Side-chain swaps in a minibinder against a DUF1311 protein

The target was a DUF1311 domain-containing protein from Lelliottia amnigena.

Target sequence: MCIFRGFNRQFLTVVLFWVFSYPALAENIHSGYKASILENQDVIQCSEKYVEMKSQNDYQDNDDYYHQCVKRVGEKSEKILQLEYQKKLKEITSSDNYELYDSPGAEKQSLRPRIISHFINEQKIWQAYRDSYCQNVILGAVVGDSAFVGSIACTINMNARRVEEIHLMYTPDSSWSHPE

Starting binder: DDESSFFSRRRNDGRELLRELLEEFRSENPKGNIKDFLKFMKKKVKDKSILFFILQVLVDDSDDFLSALR

Predicted structure:
Amino acid sequence: MCIFRGFNRQFLTVVLFWVFSYPALAENIHSGYKASILENQDVIQCSEKYVEMKSQNDYQDNDDYYHQCVKRVGEKSEKILQLEYQKKLKEITSSDNYELYDSPGAEKQSLRPRIISHFINEQKIWQAYRDSYCQNVILGAVVGDSAFVGSIACTINMNARRVEEIHLMYTPDSSWSHPE
Amino acid sequence: DDESSFFSRRRNDGRELLRELLEEFRSENPKGNIKDFLKFMKKKVKDKSILFFILQVLVDDSDDFLSALR
């Protein structure tokens, strides 16, 4: 008979509803865009420090502490990117590894100016891509007052990836070089 | 208009998740402070993207949630 099913349905429904609430809320937070590009430990630390200070009544009278913390981390990331970009540009302009030619003949032309021009233009194109990408991620992943923080976190992570790309850029190995 | 409703739902979901975490924390640590709660959250929420988002909610609504942790 159905007696066992009747009274257990109400209890089972309530228990299952509460048990599944946490995973469903987590899934809703992820809906749309995946936010892995927003995962940044330095920004997370800003958030943790702020709430710890506020909870202990250790107000440094910093309505702006959180935004200044995130801004500092973002500025540090931009400085690192600029330093690594300039370091690579100097390597391309000065190193014998980039003393390359388009042919072995007497009418040969140096490739160095073309490599310099391509690297400069590549960085400009990449930066425009980064800014567009991080704006689109923000629109899908972050709501409310978090747009400023999310944009900076995305930018920091994109900058770190670009620094890795700059480090991986090729050291030429060409039979056209003129090593002495 | 629909965009405003969409963003409001995600923020409300984040608040509800934070409330559930706080309730579980308080049942296990009735006198725990914010440092204990942050450690609890980091153990409970392994996905750092979700952790990033709920910390944003905690920052935005800090007065409400921190008063509950006193």
């Amino acid at each position: 008979m159905c007696i066992f099913r009747g009274f257990n349905r109400q209890f089972l429904t309530v228990v299952l509803f509460w048990v599944f609430s946490y995973p469903a809320l987590a899934e809703n937070i992820h809906s749309g865009y995946k936010a892995s590009i927003l995962e940044n430990q330095d920004v997370i630390q800003c958030s943790e420090k702020y709430v710890e200070m506020k909870s202990q009544n250790d107000y440094q009278d910093n309505d702006d502490y959180y935004h200044q913390c995130v801004k500092r981390v973002g500025e540090k990331s931009e400085k690192i990117l600029q330093l690594e970009y300039q370091k690579k540009l100097k390597e391309i302009t000065s190193s014998d590894n980039y003393e390359l030619y388009d042919s072995p003949g007497a009418e040969k032309q140096s490739l160095r100016p073309r490599i310099i021009s391509h690297f400069i233009n590549e960085q400009k194109i990449w930066q425009a891509y980064r800014d567009s990408y991080c704006q689109n991620v923000i629109l899908g992943a972050v709501v409310g007052d978090s747009a400023f923080v999310g944009s900076i976190a995305c930018t920091i992570n994109m900058n770190a990836r670009r620094v890795e790309e700059i480090h991986l850029m090729y050291t030429p190995d060409s039979s056209w070089s003129h090593p002495e | 208009d629909d965009e405003s409703s969409f963003f409001s739902r995600r923020r409300n979901d984040g608040r509800e998740l934070l409330r559930e975490l706080l309730e579980e924390f308080r049942s296990e640590n009735p006198k725990g402070n914010i440092k204990d709660f942050l450690k609890f959250m980091k153990k409970k929420v392994k996905d750092k993207s979700i952790l990033f988002f709920i910390l944003q909610v905690l920052v935005d609504d800090s007065d409400d949630f921190l008063s509950a942790l006193r």

All structures and binding effects here were predicted rather than measured, and experiments might disagree.

The first mutant combined D13E, K48G and V59I. Binder D13 had rested against target N28, K48 against target E39, and V59, on helix 3, against target S47 and Y50. Predicted binding was unchanged, so the start remained the incumbent, the best design so far. The larger I59 also reached target V51 and Y66, but E13 and G48 only grazed the surface and binder F52 lost some packing, so the effects may have cancelled.

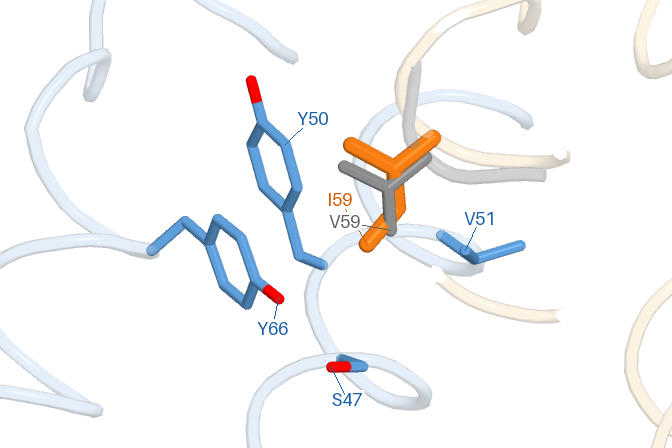
V59I beside target S47, Y50, V51 and Y66, with the old side chain gray, the new one orange and target residues blue. Throughout, dashed lines are the polar contacts of just the one model drawn; the text goes by what most predictions agree on, which may be fewer bonds.

Next came S5T and S62P. Binder S5, in the opening loop, had no lasting contact, while S62 on helix 4 hydrogen-bonded to target K54. The prediction stayed level, and neither swap was kept. Proline still touched K54, but the hydrogen bond and the neighboring salt bridge from binder D63 were gone, suggesting that these polar links mattered little.

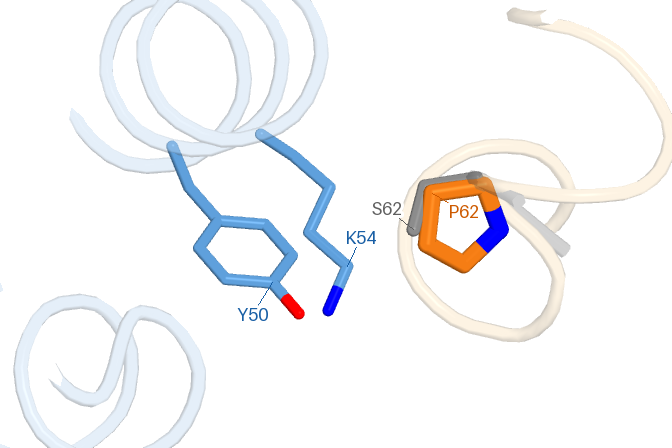
S62P with target Y50 and K54.

K44R and D63Q altered a helix 2 lysine that brushed target Y22 and the aspartate paired with target K54. The mutant tied with the incumbent in the prediction and was set aside. R44 remained marginal and the uncharged Q63 found no partner, again implying a dispensable salt bridge.

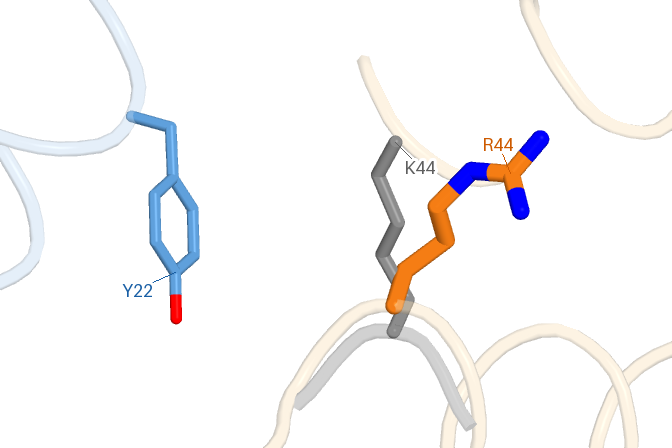
K44R near target Y22.

R11L replaced a helix 1 arginine that skimmed target G144 and D145. There was no predicted change, and the incumbent stayed. Leucine made no lasting contact, so the arginine had probably contributed little despite the nearby acid.

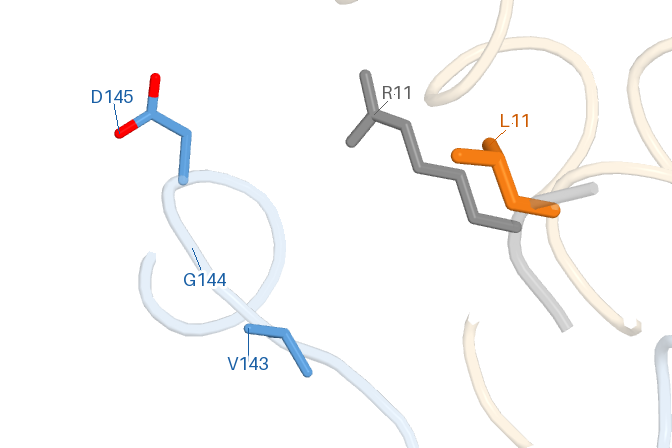
R11L near target V143, G144 and D145.

R10A, D13E and K35P followed. Binder R10 had loosely touched the target around I29 and G140, D13 had met target N28, and K35 had lain against target E52. The result was a predicted loss, with no reliable placement of the binder. D13E had been tolerated earlier, and proline can disrupt a helix, which made K35P in helix 2 a plausible but unproven cause.

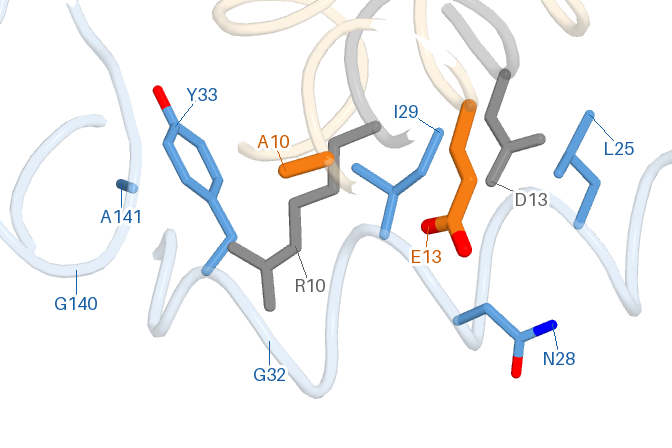
R10A and D13E with target residues including N28, I29 and G140.

V59I was then tested alone, at the valine lying against target S47 and Y50. It came out even in the prediction and was not retained. Isoleucine again added target V51 and Y66, while binder I34 and D63 lost contacts. Extra packing here was evidently insufficient in this background.

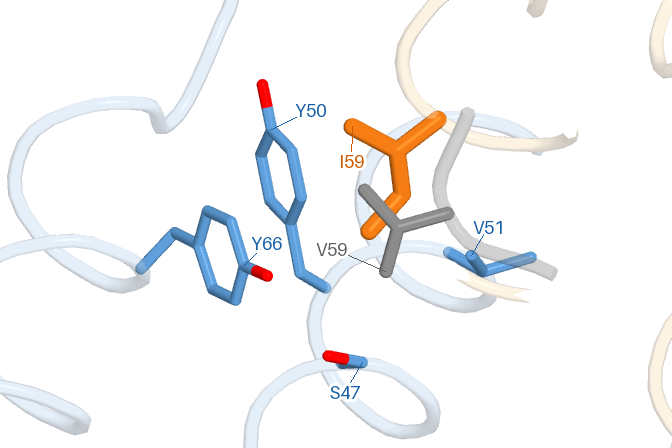
V59I among target S47, Y50, V51 and Y66.

Another mutant carried K42Q, F53R and V59T. Binder K42 had formed a salt bridge with target E48, F53 had packed against target I29 and V143, and V59 against target S47 and Y50. It was a poorer predicted binder and could not be positioned with confidence. Removing a charge pair and making nonpolar positions on helix 3 polar could each have hurt.

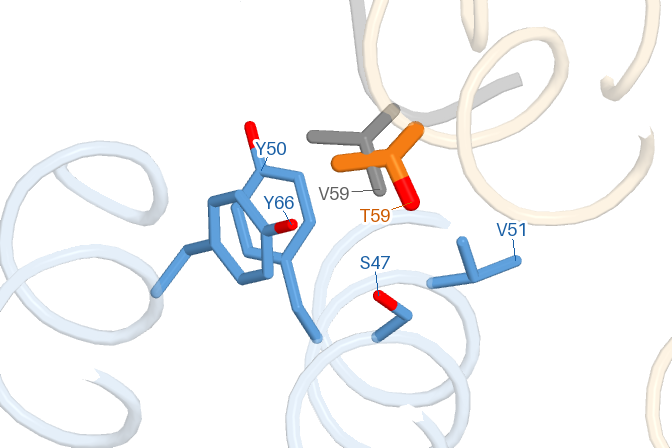
V59T beside target S47, Y50, V51 and Y66.

F7Y, R10W, V45A and K48S came together. Binder F7 had touched target V143 and K48 target E39, while R10 and V45 had only glancing contacts, the latter with target Y22. The prediction showed neither gain nor loss, leaving the incumbent in place. Y7 kept the V143 contact, S48 grazed E39, and W10 and A45 held nothing. Preserving an aromatic ring at position 7 and otherwise changing peripheral sites may explain the tolerance.

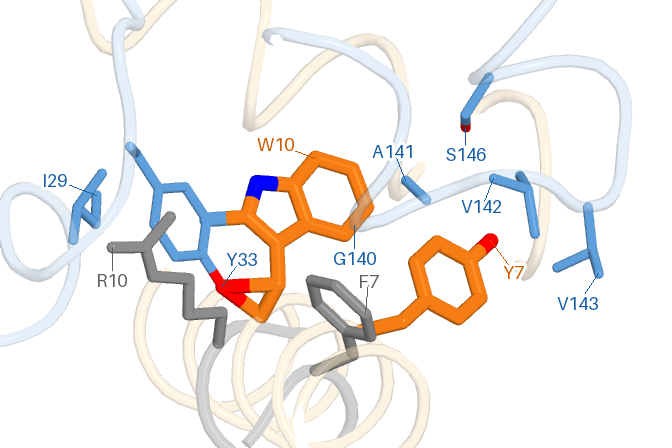
R10W and F7Y with target residues including I29, Y33 and V143.

The next set was S5T, K39A, K48G and D60E. Binder S5 and K39 had no stable partners, K48 lay against target E39, and D60 on helix 3 brushed target D145 and S146. This mutant came out ahead in the prediction and became the incumbent. T5 now grazed target V142, E60 grazed target V143 and D145, and binder F6 gained target G32. G48 touched the surface lightly and A39 remained free. These modest changes did not explain the gain or single out a swap.

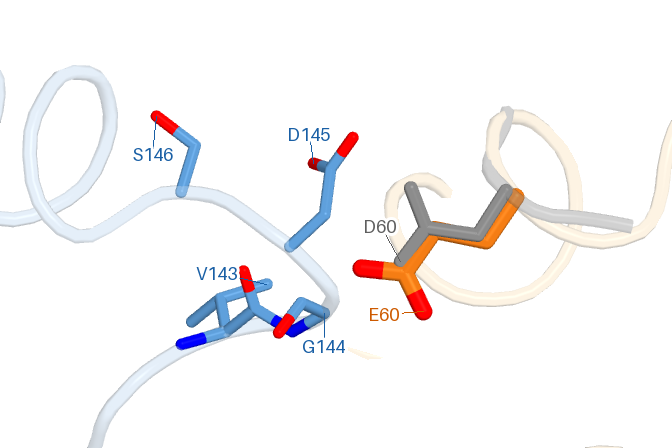
D60E beside target V143, G144, D145 and S146.

S49E and V59I were added to that design, both on helix 3. Binder S49 had a backbone hydrogen bond with target E39, and V59 by now touched target S47, Y50 and Y66. A large predicted gain followed, and both swaps were carried forward. The binder shifted on the surface, with E49 hydrogen-bonding to target S36 and I59 adding target V51. Binder T5 settled against target L139, L51 against target I44 and F52 against target G150, while some helix 1 contacts disappeared. Since V59I alone had been neutral earlier, the benefit probably depended on E49 or the changed background, acting through the new seating.

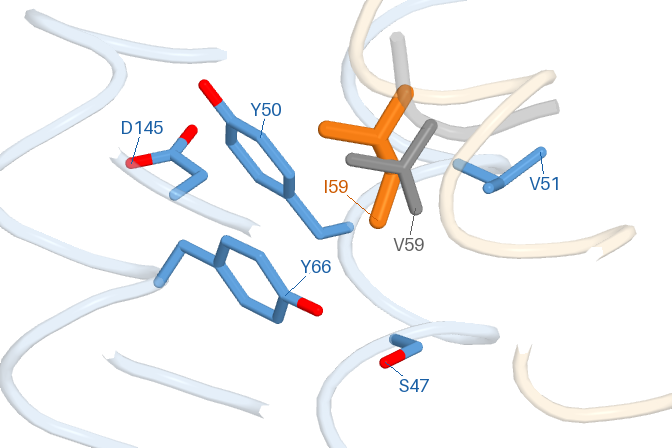
V59I with target S47, Y50, V51, Y66 and D145.

D2N, L55V and R70K were tried next. Binder D2 was free, L55 on helix 3 packed against target I44, S47 and E48, and the terminal R70 skimmed target K54 and S55. The mutant fell far behind in the prediction, with no dependable binding position. L55V was the likeliest cause, because valine has less reach and suits helices less well than leucine, although it was never tested alone.

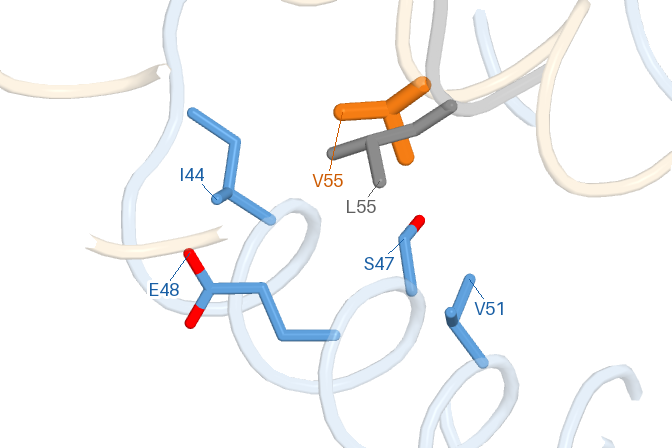
L55V with target I44, S47, E48 and V51.

S8G, F53L and A68P changed a helix 1 serine that grazed target G140, a helix 3 phenylalanine now against target L38, and a helix 4 alanine with no partner. The predicted loss was large. None of the new residues held a contact. Losing the ring may have cost packing, while glycine and proline may have destabilized their helices.

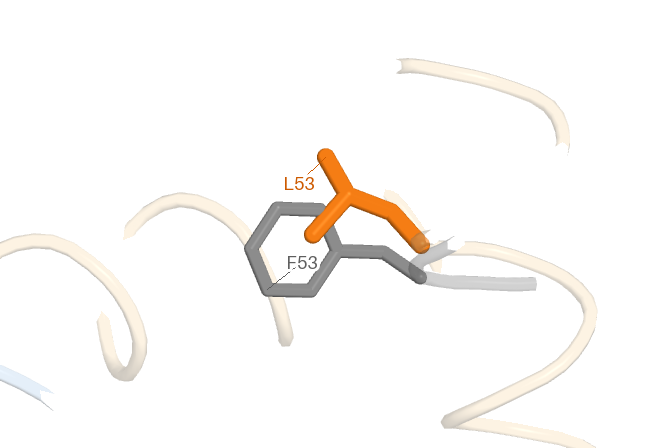
F53L, with the old binder laid onto the new pose and no target residue close enough to draw.

Then came T5L, E49R and L66Y. Binder T5 had hydrogen-bonded to the backbone of target L139 and packed against that residue and G140. E49 had bonded to target S36, and L66 on helix 4 had touched target K54 and S55. This was a much poorer predicted binder, and it sat differently. L5 lost contact, R49 touched target H30, S36 and E39 without the hydrogen bond, and Y66 met target V51 and K54. Binder F7 left target L38, I138 and S146, while D13 returned to target N28. The lost hydrogen bonds may have helped hold the incumbent's orientation.

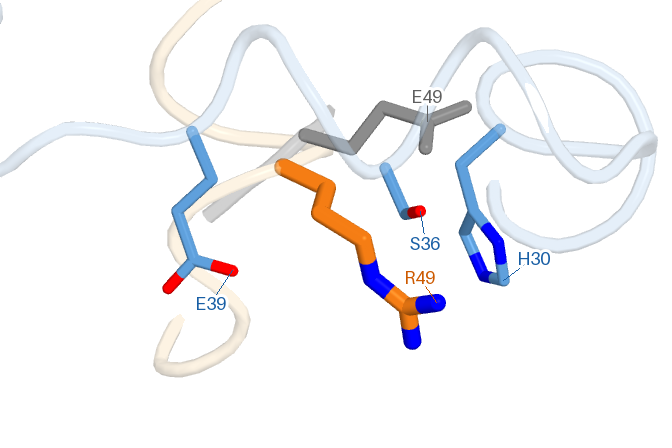
E49R with target H30, S36 and E39, the old binder laid onto the new pose.

F7M, I34L and L51W each replaced a packing residue. Binder F7 had contacted target L38, I138, A141 and S146, I34 on helix 2 had covered target V51, E52 and S55, and L51 had met target I44. The mutant came out behind in the prediction. M7 picked up target V137 but lost L38 and S146, and L34 kept only S55. W51 retained I44 and hydrogen-bonded to target E48, while binder T5 and K42 lost packing. Poorer shape matching may have outweighed the added bond.

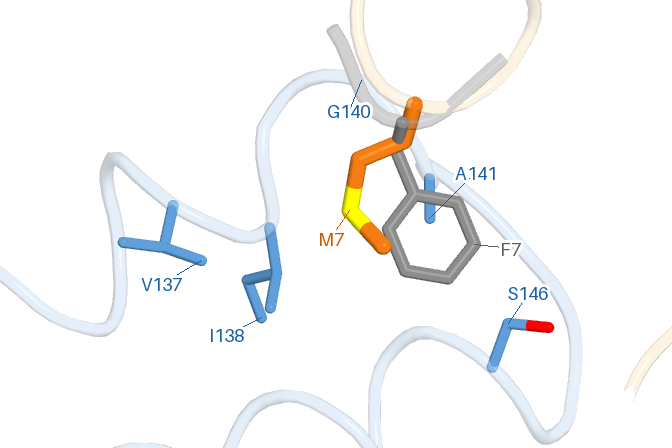
F7M with target V137, I138, G140, A141 and S146, the old binder laid onto the new pose.

T5I alone replaced the threonine bonded to the backbone of target L139. It brought a large predicted loss. I5 made no lasting contact, the binder moved, and its F7 again left target L38, I138 and S146. Isoleucine shares threonine's branching but lacks its hydroxyl, as does the leucine tried earlier. That hydroxyl probably anchored this end of the binder in the shifted pose, even though S5T had made no evident difference when paired with S62P in the starting design.

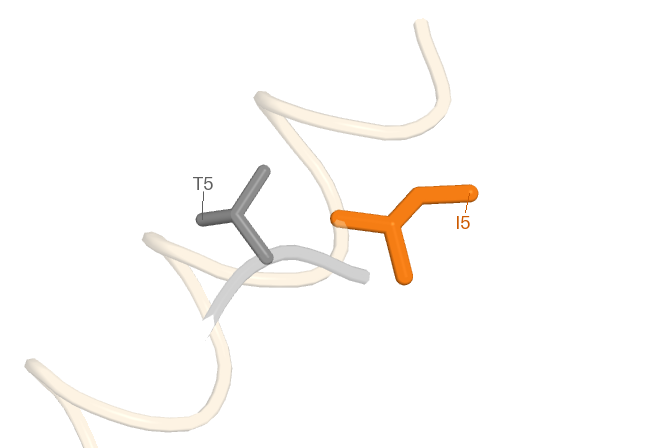
T5I, with the old binder laid onto the new pose and no target residue near enough to show.

L51I changed only the helix 3 leucine lying against target I44. The mutant was a better predicted binder and took over as incumbent. I51 touched the same residue, so the contacts did not explain the gain. Branching closer to the backbone may simply have fitted that nonpolar neighbor better.

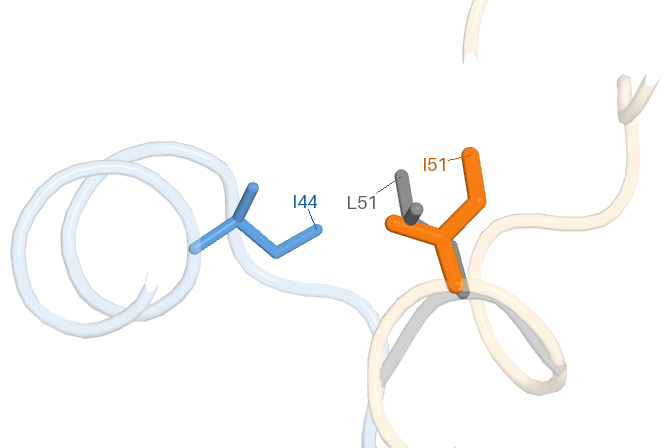
L51I beside target I44.

F6W, I50M and L69F were made on this background. Binder F6 on helix 1 had only brushed target L38 and V137, and I50 and L69 had no stable partners. The outcome was a predicted gain, and all three swaps were kept. W6 packed against L38 and V137, F69 grazed target S55, and M50 remained free. Binder L38 and L66 also gained target V51. The larger ring plausibly covered the nonpolar patch better, though no mutant separated its effect from the others.

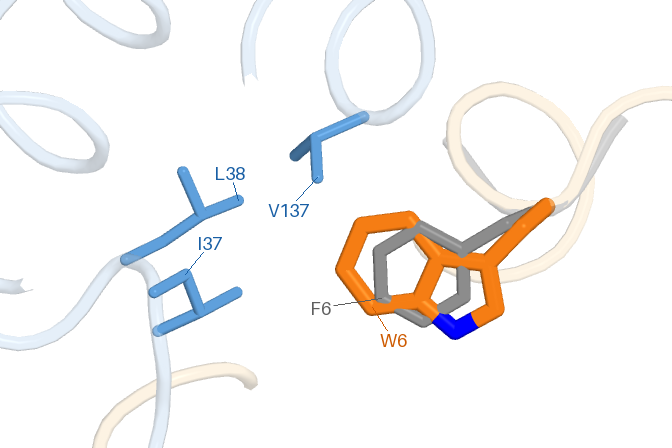
F6W with target I37, L38 and V137.

That mutant was the best overall, a far better predicted binder than the start, with a confidently modelled interface. It carried S5T, F6W, K39A, K48G, S49E, I50M, L51I, V59I, D60E and L69F.

Final binder: DDESTWFSRRRNDGRELLRELLEEFRSENPKGNIKDFLAFMKKKVKDGEMIFFILQVLIEDSDDFLSAFR

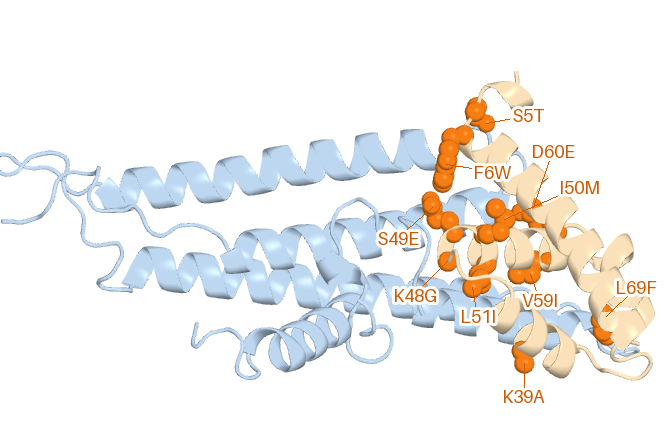
The whole final complex, with the target pale blue, the binder pale orange and side chains that differ from the start as orange spheres.

Taken together, the predictions favored a binder whose helix 3 laid nonpolar side chains along the target: I51 and L55 at target I44, F52 and F53 at target L38, and L58 and I59 at target V51. Binder I34, L38 and L66 extended the cover over V51. Near the binder's N-terminus, they favored aromatic W6 and F7 against target L38, V137 and I138, with threonine at position 5 bonding to the target L139 backbone. The clearest single-swap evidence supported T5 and I51.

The favored design also placed binder E49 by target S36, bonded Q56 and E60 to target S146 and S8 to the target G140 backbone, and paired K42 with target E48. Polar links to target K54 appeared optional. The predictions argued against a purely nonpolar side chain at binder position 5. Less certainly, since these swaps came in groups, they disfavored shortening L55, removing the rings at 7 or 53, reversing the charge at 49, and putting proline at 35 or 68.